The starting design is an 84-residue minibinder that lays its first strand alongside a strand of the target, an Ig-like domain-containing protein from Bacillota, and rests its second helix on the neighbouring side chains.

Target sequence: MKLLAAPIEVLAWFENGKPHPLRFKLDEKELKIDKVVSVSEEKLAGNRMLIFKCQSEIKGEVQIFEIKYELNTCRWLLWKM

Starting design: EEILVLTVGDYSLAIPVDEKESSIAILNNGNPLKVTNPAADDDVVQEFIEKFLKLLSPEQAKKAKPWIDEFLEVLKEKRAKLKQ

Computed backbone of the complex, before any changes:
């Protein structure tokens, strides 16, 4: 799997410290996250990361993508699959 | 505890859904820059939005204004549900 880390702007709701991403902005486009299919956790070089497998409908087609949240820095990253 | 967070660049604006339970914060890479005492009413929310926008570059701030409108709409929606 090829990792592509791009910082993104995210609106998220945190429930008892657990983030739920709602919308993000890529380039000039704001995208609503229709569904979070799964959430998993990994450590990368000692940094805890939450991986959100997300689903969004774009132009009538369902797109699947992953975004990551770095807990230590509160930054969001977009991965392409 | 429910908090609505908008992250733009290295900065985050964190506003509690329950205006009585937690403080508003502006964070830089997860580190608090500005924090209220517990009070997240509309006047304080507006004050922190203005502070947040001033930390952004002029280009980022211009692009962030539609985000602020959506942030406030979502916040209002969640606050209304909390009081049901």
């Amino acid at each position: 799997m090829k990792l592509l880390a791009a910082p993104i702007e995210v609106l998220a709701w945190f429930e008892n410290g657990k983030p739920h991403p709602l919308r993000f902005k890529l380039d000039e486009k704001e995208l609503k996250i229709d569904k979070v299919v799964s959430v998993s956790e990994e450590k990368l070089a000692g940094n805890r990361m939450l991986i959100f497998k997300c689903q969004s409908e774009i132009k009538g087609e369902v797109q699947i993508f992953e975004i990551k949240y770095e807990l230590n820095t509160c930054r969001w990253l977009l991965w392409k699959m | 505890e429910e908090i609505l967070v908008l992250t733009v660049g290295d900065y985050s604006l964190a506003i509690p859904v329950d205006e009585k339970e937690s403080s508003i914060a502006i964070l830089n890479n997860g580190n608090p820059l500005k924090v209220t005492n517990p009070a997240a009413d509309d006047d304080v929310v507006q004050e922190f939005i203005e502070k947040f926008l001033k930390l952004l570059s002029p280009e980022q701030a211009k692009k962030a204004k539609p985000w602020i409108d959506e942030f406030l709409e979502v916040l209002k929606e969640k606050r209304a549900k909390l009081k049901q």

Binder residues I3, V5 and T7 form backbone hydrogen bonds with target F14, A12 and V10, extending the target's sheet. Binder L4, L6, F71, V74 and K78 gather around target L11 and W13, while binder loops reach target N16, T73 and R75. All structures here are computed, and each effect comes from comparing modelled interfaces, with nothing measured. Each candidate is built from, and compared with, the best design so far, called the incumbent.

The first candidate, G30A/K78R, is predicted to bind far worse. It has no reliable bound arrangement, so only the old contacts can guide us. Binder G30 makes a backbone hydrogen bond with target T73, and K78 lies against target W13. Alanine may restrict a loop shape that glycine allows, or arginine may fit poorly beside the indole ring; the pair does not separate these possibilities.

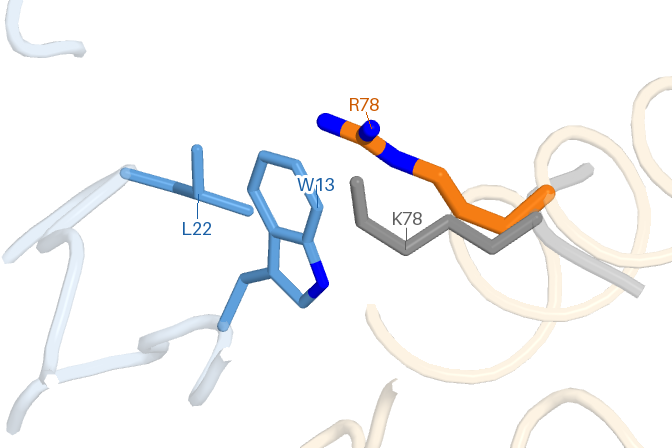
K78R near target W13 and L22, with the old side chain gray, the new one orange and target residues blue. Only one of the repeated predictions is pictured each time, with dashes for its possible hydrogen bonds; some don't hold up in repeat predictions, and the text doesn't count them.

The single change N29L leaves predicted affinity about the same. In this binder loop, asparagine hydrogen-bonds to target R75, whereas leucine rests against target T73 and R75. Nonpolar contact may compensate for the lost bond, or the bond may contribute little. The starting design remains the incumbent.

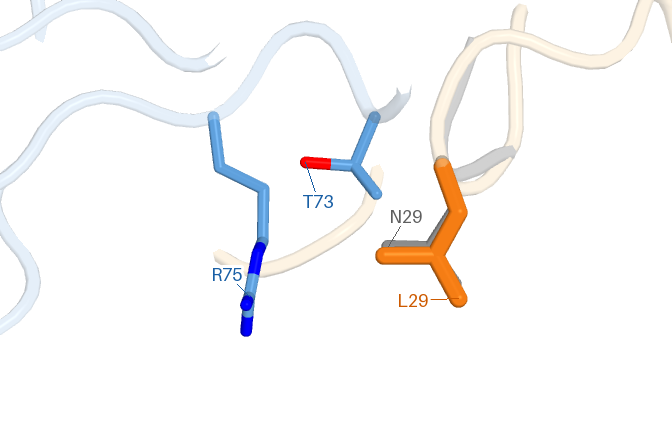
N29L with target T73 and R75.

With K63Y/W67R, both in the binder's second helix, predicted affinity decreases sharply. In the incumbent, K63 hydrogen-bonds to the backbone of target K25. Binder W67 hydrogen-bonds to target E9 and spreads over L11, R23, F24, K25 and E30. The candidate cannot be placed with confidence. A positive charge near target R23 and K25 could be unfavorable, but the tyrosine could also be responsible.

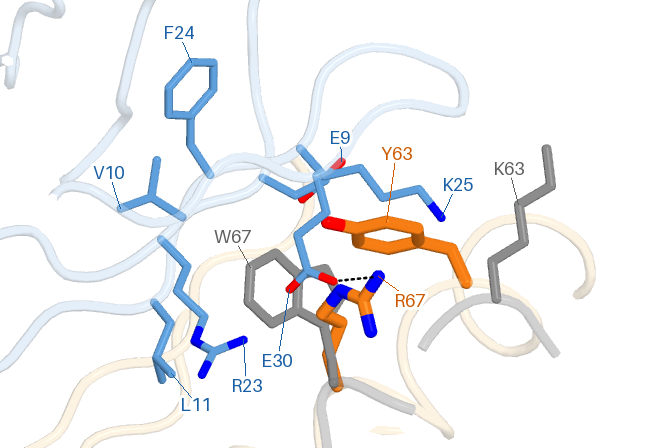
W67R and K63Y with target E9, V10, L11, R23, F24, K25 and E30.

E1D/V5I/G30Q is predicted to be severely damaging, and no dependable complex emerges. All three binder positions make backbone hydrogen bonds in the incumbent: E1 with target N16, V5 with A12 and G30 with T73. Isoleucine might crowd target F14, which the valine already touches. Loss of G30 is also shared with the first candidate, which raises suspicion without isolating a cause.

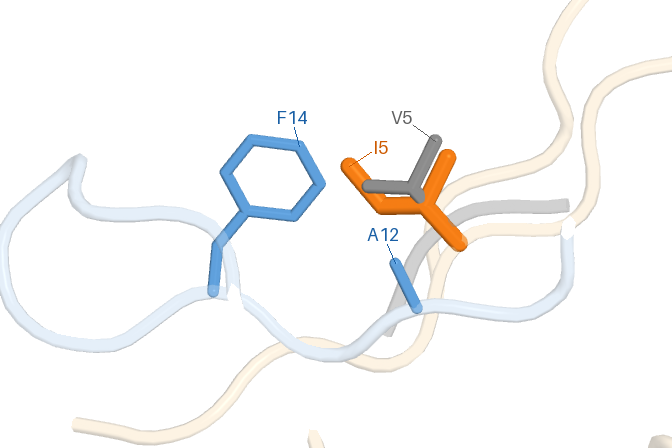
V5I with target A12 and F14.

G9Y makes no appreciable difference to predicted affinity. Glycine in the loop after the binder's first strand only grazes target E9, and tyrosine settles against it. There is evidently room for a ring, but covering a charged surface residue seems to earn little. The incumbent stays.

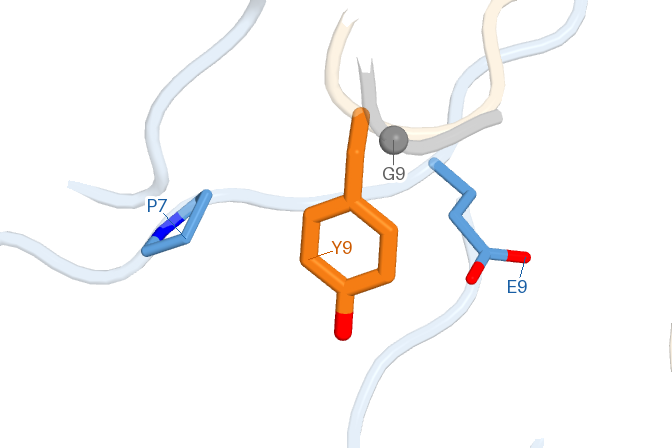
G9Y with target P7 and E9.

Changing the binder's first strand with E2R/I3F/L6F is predicted to be tolerated, without gain. Arginine keeps the contact with target W13 and replaces a like-charge approach to target E15 with packing. Binder F3 retains the backbone bond to target F14, but F6 only brushes target V10 and L11, where leucine sat firmly against L11. Gains and losses may cancel, and nothing is carried forward.

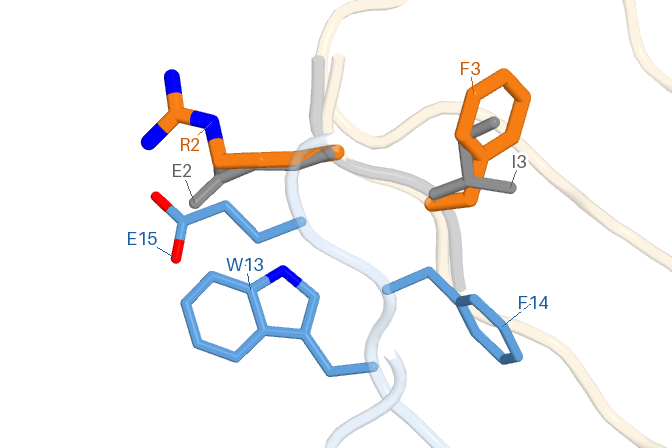
E2R and I3F with target W13, F14 and E15.

The candidate V5A/W67M is predicted to bind better, and it becomes the incumbent. Binder A5 preserves both the backbone bond to target A12 and the contact with F14. Methionine gives up tryptophan's hydrogen bond to target E9 and its packing on L11, R23 and E30, lying instead against E9, V10, F24 and K25. Binder K63 also comes to rest on target K25. Smaller side chains may let strand and helix seat more comfortably, although neither change can be credited alone.

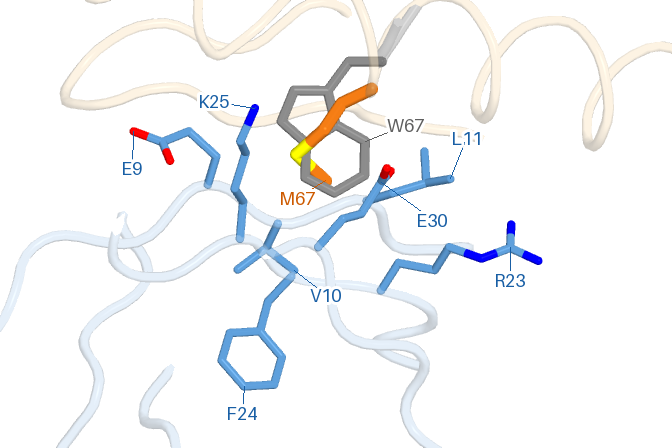
W67M with target E9, V10, L11, R23, F24, K25 and E30.

Predicted affinity decreases steeply with D10A/G30A/V74S, whose position on the target is left uncertain. Alanine cannot form the salt bridge that binder D10 makes with target R75. Serine puts a polar group where binder V74 lightly touches target L11 and L22, and the glycine that bonds to target T73 is again replaced. Any of these could contribute.

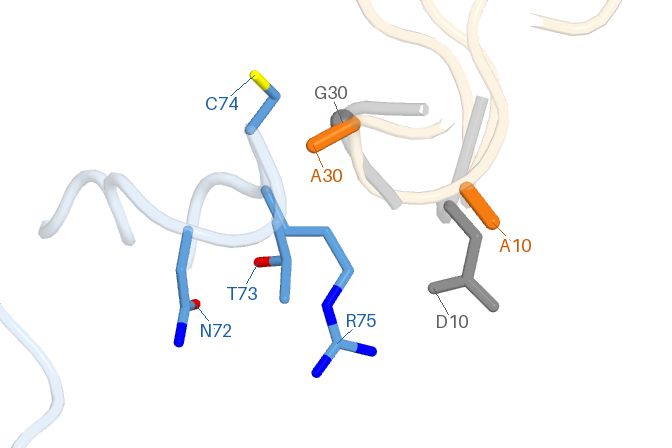
G30A and D10A with target N72, T73, C74 and R75.

For E70S, predicted affinity increases. On the binder's second helix, glutamate forms a salt bridge with target R23 but also lies near the negative charge of target E30. Serine gives up the bridge and hydrogen-bonds to E30, so relief of repulsion plausibly outweighs the lost attraction. Its neighbours adjust too: binder K63 gains a salt bridge with target E28, V74 packs against target L11, K63 leaves its packing on target K25, and M67 draws away from F24 and K25. A salt bridge is best judged together with the charges around it. E70S joins the incumbent.

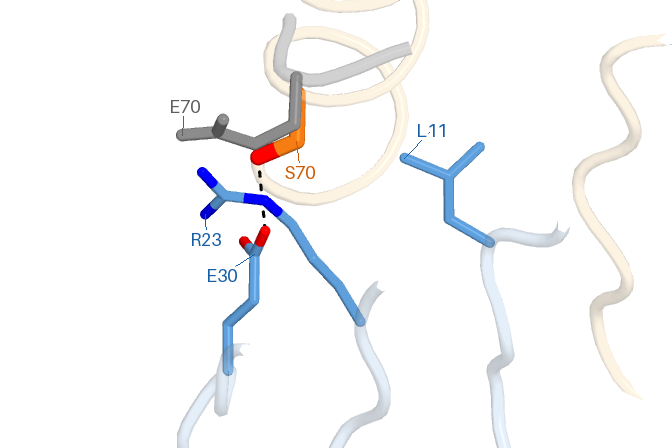
E70S with target L11, R23 and E30.

N29D is predicted to be neutral. Binder N29 now has only glancing contact with target N72, T73 and R75, and aspartate adds a salt bridge to R75. As with leucine earlier, a new interaction here brings no benefit, perhaps because water competes well for this surface. Asparagine is kept.

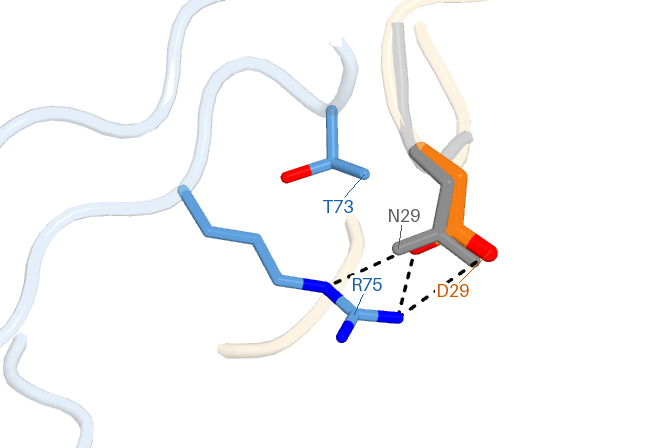
N29D with target T73 and R75.

The hydrophobic exchanges I3V/L6F/V8I leave predicted affinity essentially level. Binder V3 keeps the backbone bond to target F14, I8 touches target E9 as valine did, and F6 shifts the packing at its position from target L11 to E9. Elsewhere, binder E2 gains a hydrogen bond to target W13 and M67 returns to target F24 and K25. These contacts yield no net advantage, so the incumbent stands.

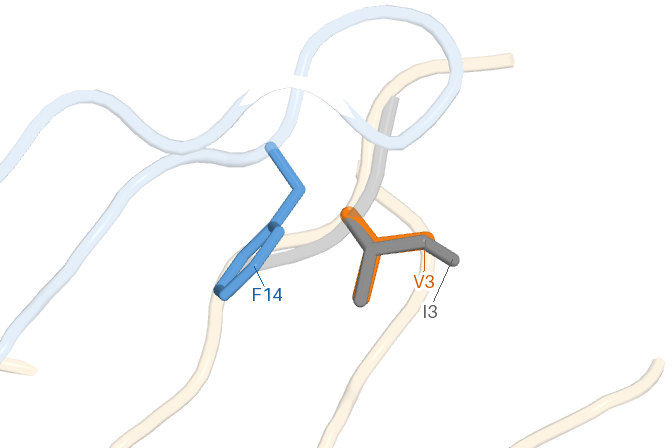
I3V with target F14.

I3Y/I15V is predicted to bind about as well as the incumbent and is not adopted. Binder Y3 adds packing against target F14 to the existing backbone bond. Position 15, in the binder's second strand, has no persistent target contact with either side chain. Position 3 has now accepted phenylalanine, valine and tyrosine, which suggests that its backbone matters most.

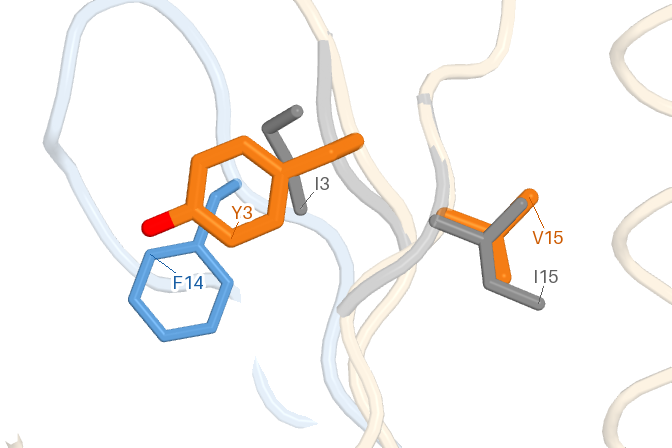
I3Y and I15V with target F14.

A5G/N29V/F71I is predicted to bind much worse. Binder G5 still bonds to target A12 but has no side chain to meet F14, and glycine generally destabilizes strands. Binder V29 lies against target T73 and R75, and I71 still touches target L11. Meanwhile binder L4 loses contact with L11, and M67 trades target E30 for K25. Looser packing around the paired strands is a reasonable explanation, though the damage cannot be assigned to one change.

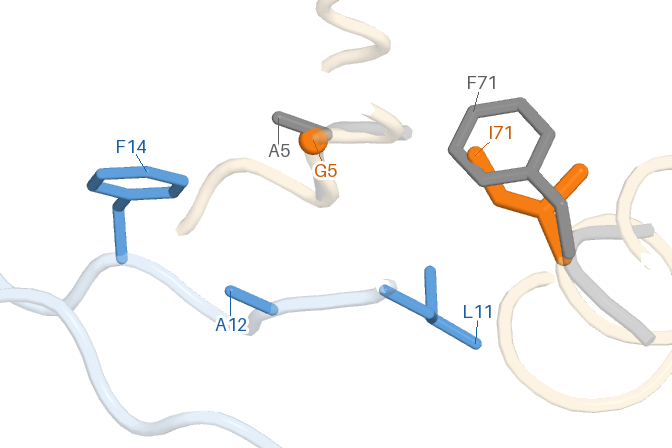
A5G and F71I with target L11, A12 and F14.

The combination E2V/V74P/K78E causes a large decrease in predicted affinity, with no trustworthy model of the complex. In the incumbent, binder E2 and K78 both lie against target W13, and V74 packs on target L11. Proline could disrupt the helix at a point of contact, while the other changes alter the side chains and charges around the indole ring. Their separate effects are unknown.

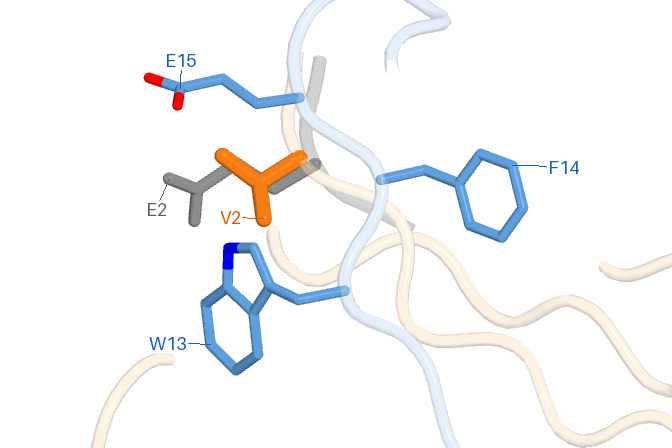
E2V with target W13, F14 and E15.

With E1G/S12T, predicted affinity holds steady. Binder G1 keeps the hydrogen bonds to target N16, which need only the binder's backbone. In the second strand, binder T12 skims target C74 just as serine did. A hydrogen bond appears between binder E2 and target W13, but the incumbent is retained.

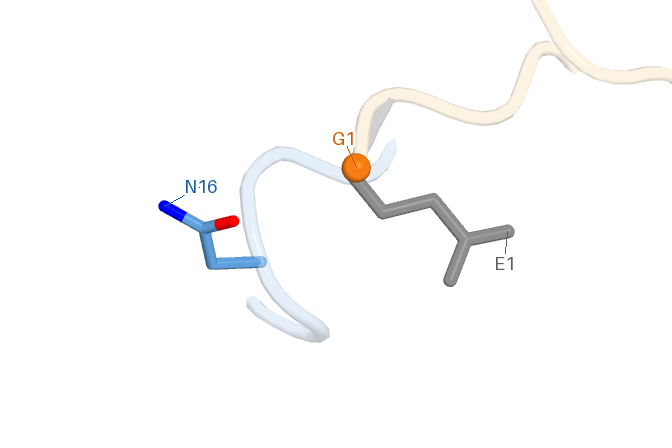
E1G with target N16.

E1G/E2Q/D69P is predicted to be advantageous, and all three changes are carried forward. Binder G1 again holds target N16, and Q2 both hydrogen-bonds to and packs against target W13. Binder P69, in the second helix, makes no lasting target contact, nor did the aspartate. Binder K63 exchanges its salt bridge to target E28 for packing on E9, M67 moves from target V10 to K25, and G30 loses its bond to target T73.

Since E1G was neutral alongside S12T, the gain may owe more to E2Q or D69P. Removing negative charge near target E15 could help, although the candidate containing E2R brought no gain, and proline could reshape the helix. The contacts do not settle the matter.

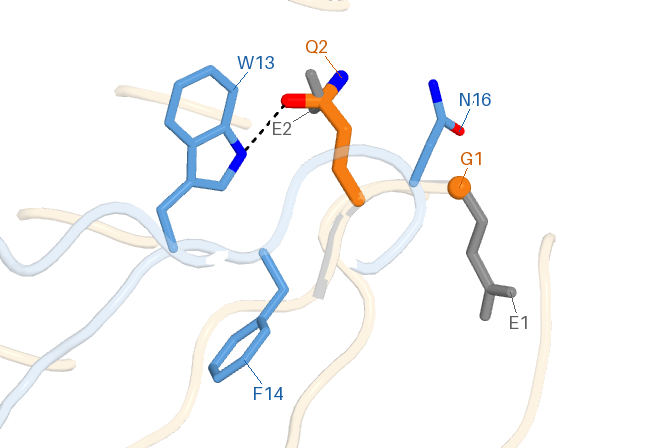
E1G and E2Q with target W13, F14 and N16.

This candidate is the best overall. It carries E1G/E2Q/V5A/W67M/D69P/E70S, has a confidently modelled interface, and is predicted to bind far better than the starting design.

Final design: GQILALTVGDYSLAIPVDEKESSIAILNNGNPLKVTNPAADDDVVQEFIEKFLKLLSPEQAKKAKPMIPSFLEVLKEKRAKLKQ

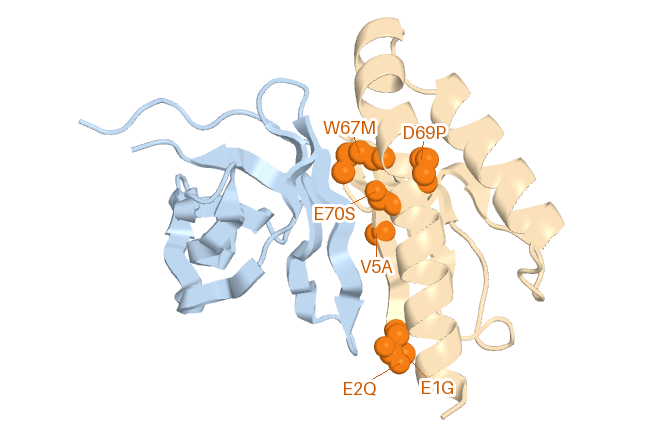
The whole final complex, with the target pale blue, the binder pale orange and side chains that differ from the start as orange spheres.

For this target, the predictions favor a binder strand that pairs through positions 3, 5 and 7 with target F14, A12 and V10, while the backbone of position 1 holds target N16. Position 3 accepts varied hydrophobic or aromatic side chains, and position 5 suits a small one that still reaches target F14. Binder L4, L6, F71 and V74 give target L11 a nonpolar covering, and Q2, L4 and K78 surround target W13. Binder T7 rests on target W76, and the acidic D10 pairs with target R75.

On the helix, the favored design has a flexible methionine at position 67 and a small, neutral hydrogen-bonding residue at position 70, avoiding an acid beside target E30. Extra contacts from binder positions 9 and 29 bring no predicted benefit. Binder G30 is prudently kept, since every candidate replacing it is predicted to bind far worse, though always with other changes present. With the same caveat, the predictions argue against glycine or isoleucine at binder position 5, arginine at 67, serine or proline at 74, and disturbing D10, F71 or K78.